Client: The target is an Actinomycetes protein containing a dinitrogenase iron-molybdenum cofactor biosynthesis domain: MSETPNIEQETTTTFGGPVVVAVALHGDQVGGGWGRAPQVAVATIDGATIRSWEVHDVRWDVAHDEGGEGAHHARVVRFLRDNGVQVVVTGHMGPPMQNTLGKLGIRVVMGVIGDPRLAAIDAANP

The starting minibinder is: QNYYEALLKILLIAFLRAVDTGSDEEEIEKLYDAYKKFMRIVEENYGEDFYEEFFGDDEDDDDD

Computed backbone of the complex, before any changes:
């Protein structure tokens, strides 16, 4: 019996279903802010496999300054809901958005720097 | 349990419903402004040093 691998984890991983992750991109890197991100990658992650990686040119860096704060907050919420996002990955995020995403059941992973694809996989498999 | 925290949750729910139903921009802004105001009130009455960091006189509090 000390040879038994973690069978439960293998079986659970097989049934887990994919996780939809949104990653704030500044250039091709994660590490900047959420509310003014020029691009967001929406990824469908299945274990260590990236099933899809779609970069959306959201231009929140521009949109943030073109209207009221509420309109922008709503714009971000609509984006996340329309794309079925379950987890957000970013360098930093302000408290109103953190609270809003918490209410929506969207998990926020902050303080992330570097490779966005690795960050998305890590976020999907906490 | 906290009276102001309950009101904050109600305001956020109202804001999110307005987003979902496509309310006009004026209504969205009123609800968001109320939401932010009550977050400040909660921090001032029940929080620690959170308030100054959260609502310092900046206009882009969810920005870099």
């Amino acid at each position: 019996m000390s040879e038994t691998p973690n069978i439960e984890q293998e079986t659970t991983t097989t049934f887990g279903g994919p996780v939809v992750v949104a990653v704030a991109l500044h250039g091709d890197q994660v590490g900047g802010g959420w509310g003014r991100a020029p691009q967001v990658a929406v990824a469908t992650i299945d274990g260590a496999t990236i099933r899809s990686w779609e970069v959306h040119d959201v231009r929140w860096d521009v949109a943030h300054d073109e209207g009221g704060e509420g309109a922008h907050h709503a714009r971000v919420v609509r984006f996340l809901r329309d794309n079925g996002v379950q987890v957000v990955v970013t360098g930093h995020m302000g408290p109103p958005m953190q609270n809003t995403l918490g209410k929506l059941g969207i998990r926020v992973v902050m303080g992330v720097i570097g490779d966005p694809r690795l960050a998305a996989i890590d976020a999907a498999n906490p | 349990q906290n009276y102001y925290e309950a009101l904050l949750k109600i305001l956020l729910i109202a804001f999110l419903r307005a987003v979902d139903t496509g309310s006009d921009e004026e209504e969205i802004e009123k609800l968001y402004d109320a939401y932010k105001k009550f977050m400040r009130i909660v921090e001032e009455n029940y929080g620690e040093d959170f308030y100054e960091e959260f609502f310092g006189d900046d206009e882009d509090d969810d920005d870099d």

Where do they meet?

Consultant: The binder's first two helices lie against a mostly helical site, spanning the target's E69 to R81 and P95 to L104, with adjoining glycine-rich loops. An acidic tail follows the binder's third helix. Every structure here, and every gain, loss or neutral effect, is a computational estimate rather than a measurement.

Client: The binder's E25, in helix 2, rests on the target's A71. Would E25L mature affinity?

Consultant: No, predicted affinity erodes. Leucine only grazes A71, and the binder's L16 loses the target's V77. Extra hydrophobicity seems to find little to bury here.

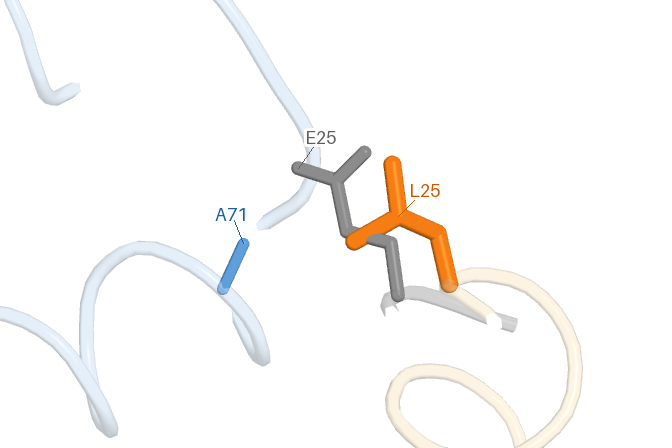
E25L beside the target's A71, with the old side chain gray, the new one orange and target residues blue. These views use one predicted model apiece and draw its polar contacts as dashes; the discussion ignores those that don't recur across predictions.

Client: What happens with E25H plus D63E, where the tail's D63 brushes the target's R36 and H64?

Consultant: Predicted binding decreases. Neither new residue holds a steady contact, the pose shifts, and the binder's V19 leaves the target's R78. Either mutation could be responsible.

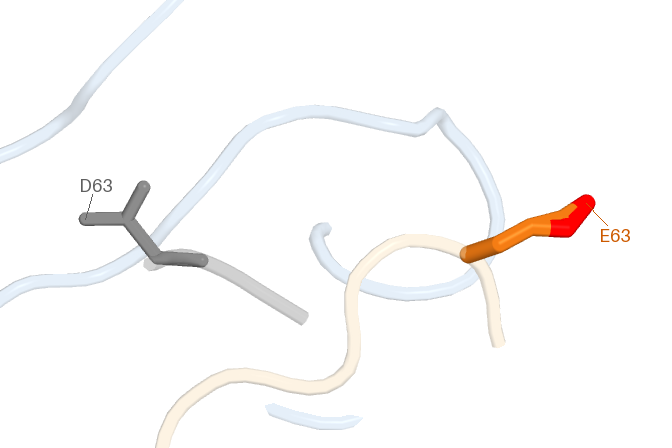
D63E, with the old binder laid onto the new pose and no target residue close enough to draw.

Client: F15, in helix 1, packs against the target's H73 and A74, while the tail's E59 has no steady partner. Describe the effect of F15E with E59Q.

Consultant: Predicted affinity falls sharply, and no reliable binding arrangement emerges. Burying a charge in place of a ring is the likely cost, though this candidate doesn't separate the mutations.

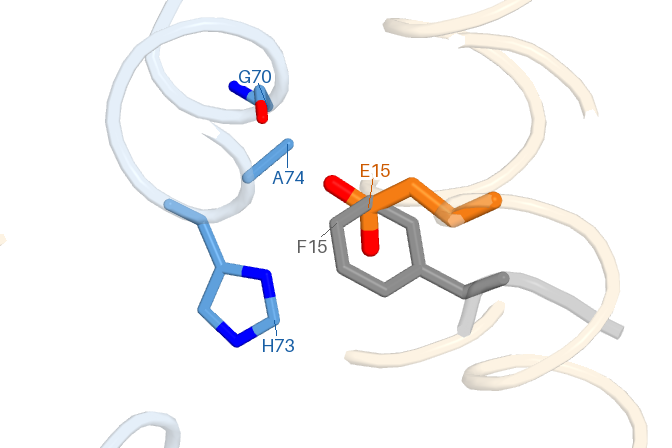
F15E with the target's G70, H73 and A74.

Client: How does F15M, replacing that same ring, compare with the best design so far?

Consultant: It is predicted to fall far short. Methionine barely reaches the target's G70 and H73, and the binder shifts, trading contacts elsewhere. A flexible chain apparently cannot replace the broad, flat ring.

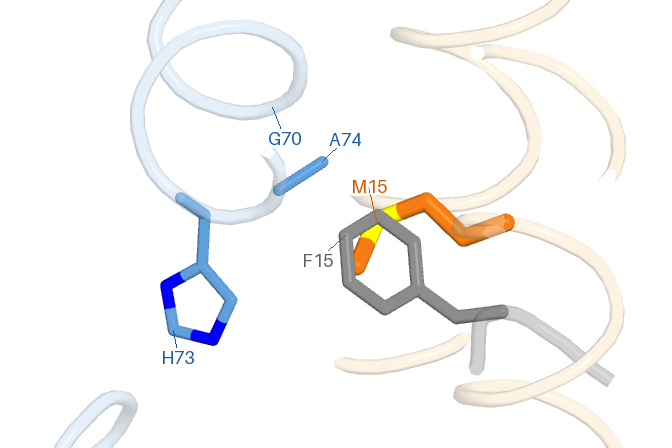
F15M with the target's G70, H73 and A74.

Client: M39, in helix 2, covers the target's P95 and P96. Weaker or stronger with M39Y?

Consultant: Weaker, as modelled. Tyrosine keeps only P95, and the binder's Y35 loses a hydrogen bond to the target's T100. The rigid ring may fit less easily than methionine.

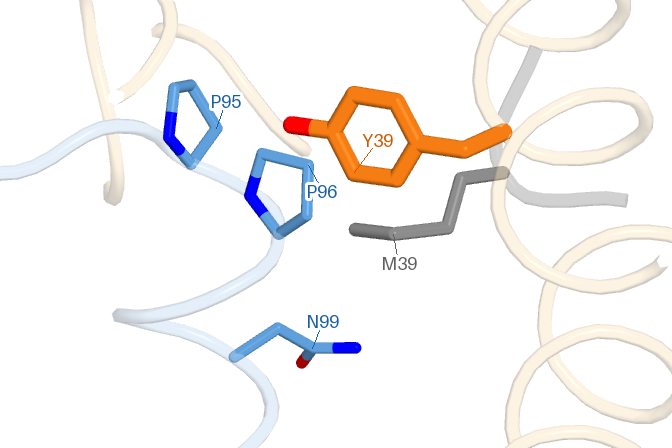
M39Y with the target's P95, P96 and N99.

Client: I28, in helix 2, sits on the target's G70, and the tail's D61 skims G94 and P95. Would I28L with D61Y mature affinity?

Consultant: Yes, predicted affinity improves, making this the best design so far. L28 hardly touches G70, while Y61 packs on P95 and P96, although the binder's D62 now lies near the target's like-charged E69. Aromatic rings pair well with prolines, a plausible explanation, but neither mutation is tested alone.

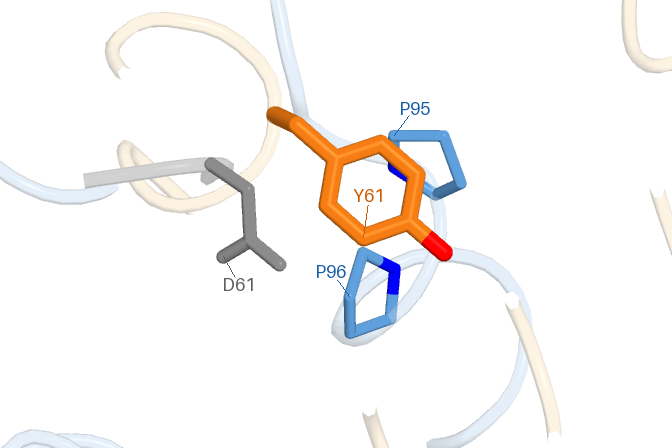
D61Y with the target's P95 and P96.

Client: In this new design, F15 contacts the target's G70, H73 and A74. What does F15V do?

Consultant: Predicted binding decreases steeply, leaving no dependable pose. Valine is probably too short to span that surface, and its branching suits helices less well.

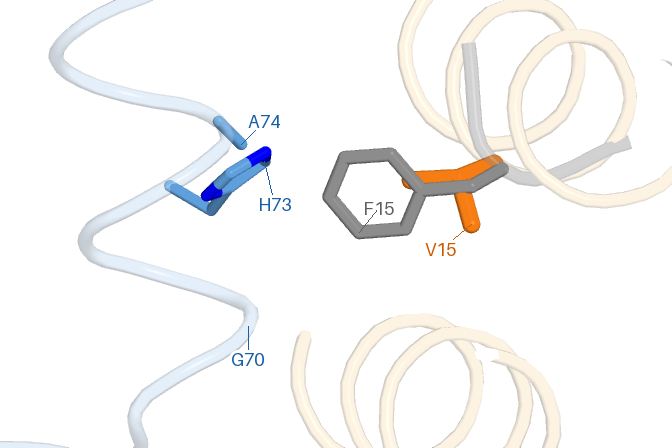
F15V laid onto the earlier design's pose, with the target's G70, H73 and A74.

Client: E29, in helix 2, packs on the target's G68 and G70 and hydrogen-bonds to the backbone of E69, G70 and A71. Describe the effect of E29N.

Consultant: Predicted affinity rises, so E29N joins I28L and D61Y in the best design so far. Asparagine bonds to the backbone of G67, G70 and A71 and still packs on G68. Its amide can both donate and accept hydrogen bonds, which likely suits this exposed backbone, and it removes a negative charge near E69. The binder's Y32 also gains P96, though F54 loses P95 and D63 its salt bridge to R36.

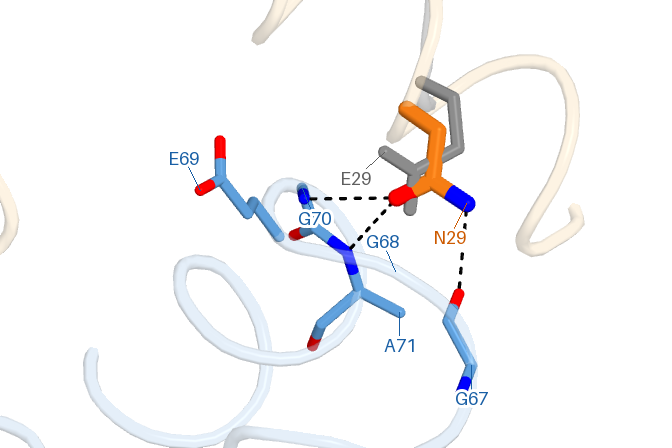
E29N with the target's G67, G68, E69, G70 and A71.

Client: L28 now rests on the target's A74, and F55, in helix 3, has no lasting target contact. How does L28K with F55L compare?

Consultant: It falls well short in the prediction, with no trustworthy pose. Lysine may bring charge into a nonpolar contact, or losing F55 may unsettle the binder's fold.

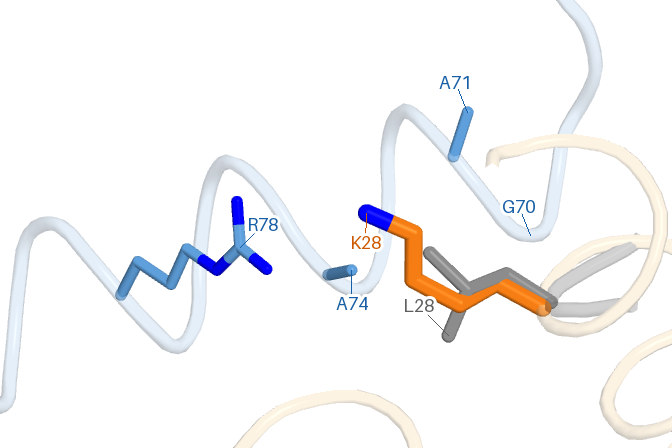
L28K with the target's G70, A71, A74 and R78.

Client: L12, in helix 1, packs on the target's T100 and K103, and Y32, in helix 2, on E69, G70, H73 and P96. Weaker or stronger with L12F and Y32F?

Consultant: Much weaker, by prediction. F12 keeps leucine's partners, but F32 loses P96, the binder's Y35 loses its bond to that proline's backbone, and M39 leaves P95. Either added bulk or the missing hydroxyl could disturb this patch.

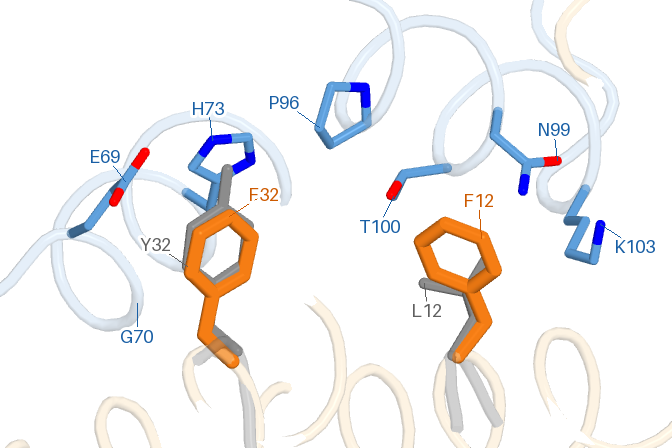
L12F and Y32F with the target's E69, G70, H73, P96, N99, T100 and K103.

Client: Y3, early in helix 1, makes no steady target contact. Would Y3E mature affinity?

Consultant: No, predicted affinity stays about flat, and the mutation isn't kept. Glutamate finds no partner either, so this position seems to lie outside the interface.

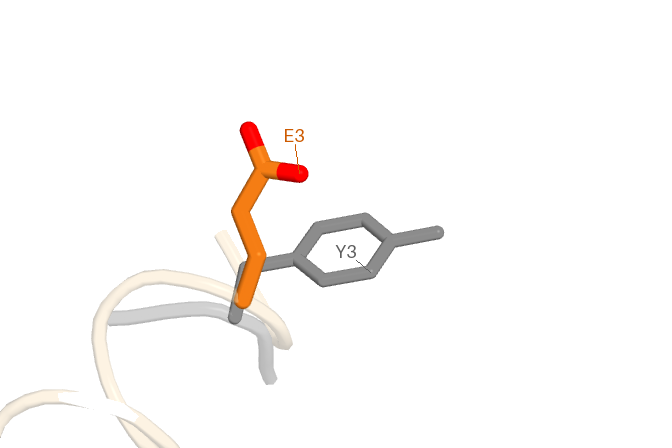
Y3E, with no target residue close enough to draw.

Client: M39 now touches the target's P95, P96 and N99. What happens with M39Y in this background?

Consultant: Predicted binding decreases greatly. Tyrosine keeps those partners, but the binder's Y32 leaves P96 and bonds to H73. In both backgrounds, the ring seems to disturb a neighboring tyrosine.

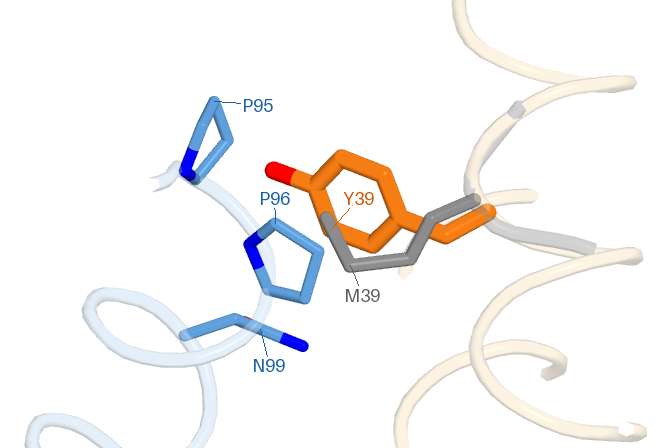
M39Y with the target's P95, P96 and N99.

Client: Describe the effect of L12I, at the contact with the target's T100 and K103.

Consultant: Predicted affinity holds roughly steady, and leucine stays. Isoleucine keeps both partners, though the binder's N29 loses its bond to G67. A branched chain of equal size appears acceptable.

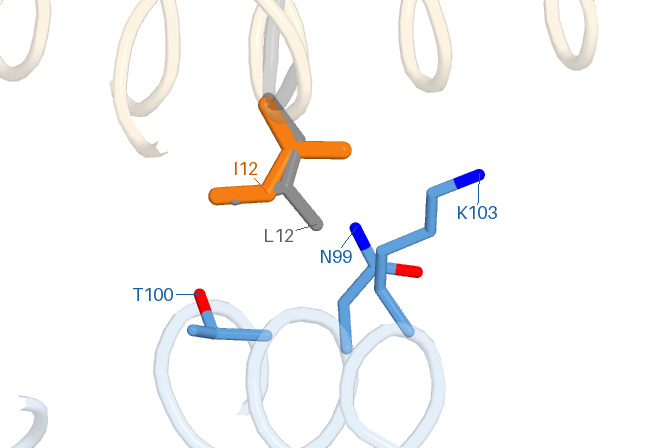
L12I with the target's N99, T100 and K103.

Client: How does L12M compare at that same spot?

Consultant: It is predicted to trail the best design so far by a wide margin. Methionine still meets T100 and K103, and the binder's D63 regains R36, but Y35 loses a hydrogen bond to T100. The longer chain may crowd it, though the contacts hardly explain so large a drop.

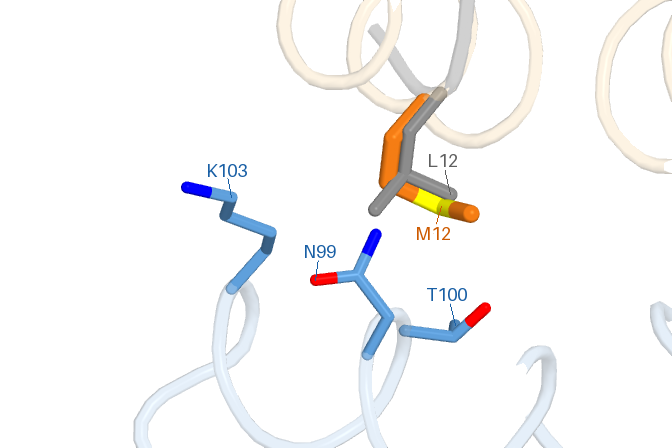
L12M with the target's N99, T100 and K103.

Client: Weaker or stronger with L12F alone against T100 and K103?

Consultant: Far weaker, as computed. Those contacts persist, but the binder's Y32 and Y35 both lose the target's P96, and new packing by F54 and F55 doesn't compensate. L12F thus suffices for a large predicted loss, probably because its bulk displaces helix 2.

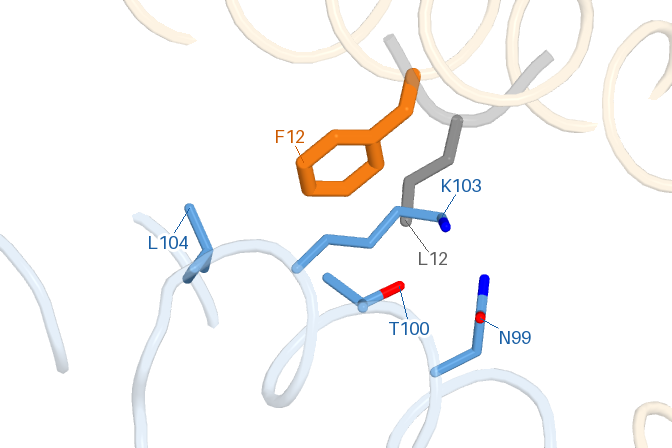
L12F with the target's N99, T100, K103 and L104.

Client: Would L12F mature affinity alongside N45Y, at a helix 2 position with no steady target contact?

Consultant: No, predicted affinity erodes badly. F12 retains T100 and K103, Y45 finds no partner, and the pose shifts. As in every L12F candidate, the binder's Y35 loses its bond to the P96 backbone.

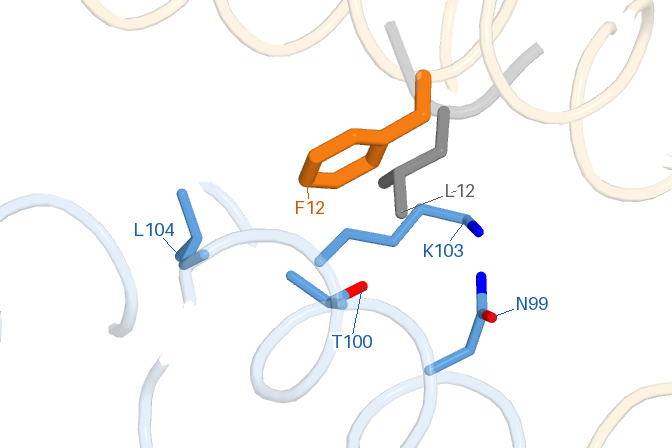
L12F with the target's N99, T100, K103 and L104.

Client: D20, in helix 1, forms a salt bridge with the target's R81, while Y51, in helix 3, has no stable target contact. What happens with D20E and Y51A?

Consultant: Predicted binding stays about level, and neither is carried forward. E20 only brushes R81, and A51 makes no steady contact. The salt bridge may contribute little, unless the mutations offset each other.

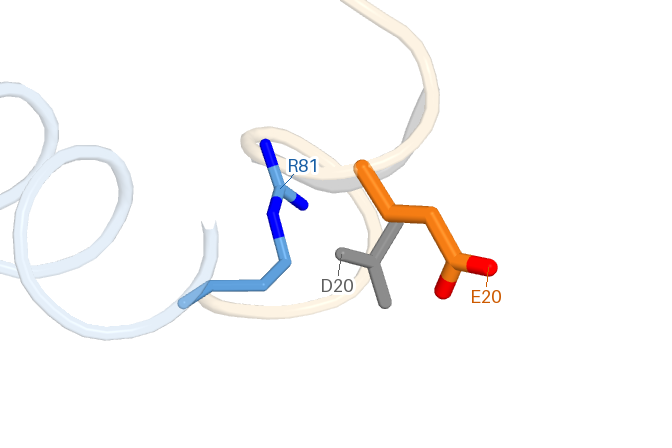
D20E with the target's R81.

Client: Y35, in helix 2, packs on the target's P96 and hydrogen-bonds to N99, T100 and the backbone of P96 and T100. Describe the effect of Y35H.

Consultant: Predicted affinity plunges, and the binder has no convincing placement. Histidine can hydrogen-bond, but probably cannot reach where tyrosine puts its hydroxyl.

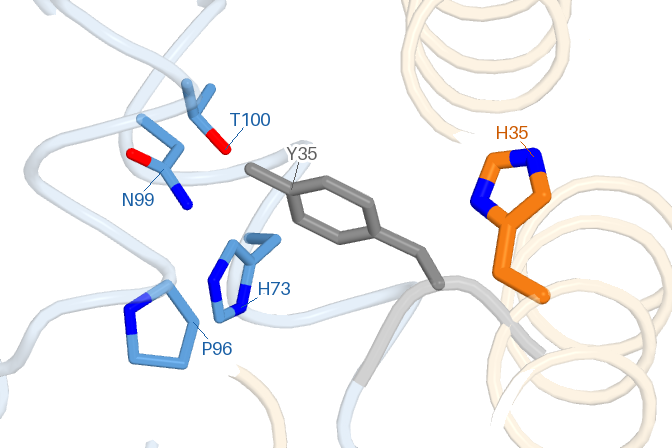
Y35H with the target's H73, P96, N99 and T100.

Client: How does F15W with D20E compare, changing the ring on the target's G70, H73 and A74 and the acid at R81?

Consultant: It is predicted to fall far short. Tryptophan bonds to the G70 backbone and packs on H73, A74, V77 and T100, while E20 keeps the salt bridge. Yet the binder's N29 loses G67 and Y32 loses P96. Since D20E appeared in a neutral candidate, the oversized ring is the likelier cause, despite its extra contacts.

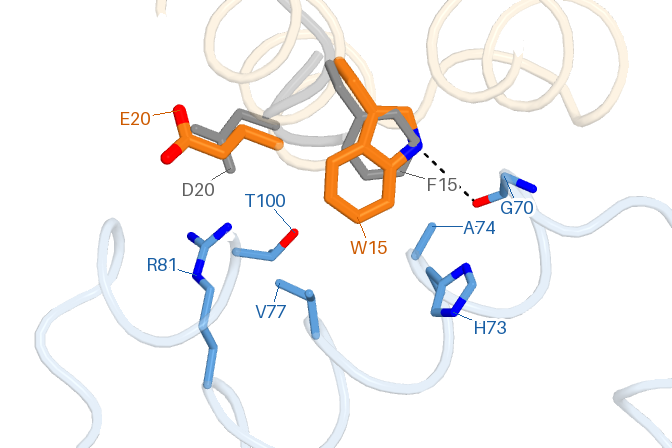
F15W and D20E with the target's G70, H73, A74, V77, R81 and T100.

Client: Which design is best overall?

Consultant: The one carrying I28L, E29N and D61Y, predicted to bind far better than the start, with a confidently modelled interface: QNYYEALLKILLIAFLRAVDTGSDEEELNKLYDAYKKFMRIVEENYGEDFYEEFFGDDEDYDDD

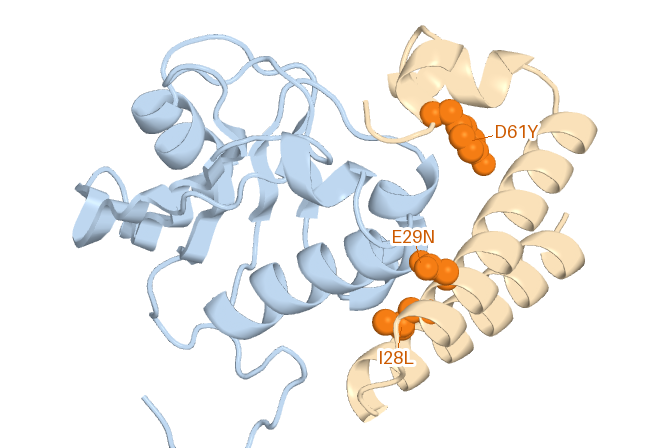
The final complex, with the target pale blue, the binder pale orange and side chains that differ from the start as orange spheres.

Client: What does this target want from a binder?

Consultant: The predictions favor closely sized side chains. On binder helix 1, that means phenylalanine at 15 against the target's G70, H73 and A74, and leucine or isoleucine at 12 against T100 and K103. On helix 2, they favor asparagine at 29 for the glycine-rich backbone, tyrosine at 35 for bonding around P96 to T100, and methionine at 39 over the prolines. Leucine at 28 and tyrosine at 61 are favored as a pair. The binder's L16, V19, Y32 and K36 also contact the target, but their individual importance is untested.

The predictions disfavor longer or bulkier residues at 12, tyrosine at 39, histidine at 35, leucine at 25, and shrinking F15. Enlarging F15, or putting charge at 15 or 28, also looks risky, though that evidence comes from paired mutations. A new contact seems to be worth little if it unseats the binder's Y32 and Y35 from the target's P96 and T100.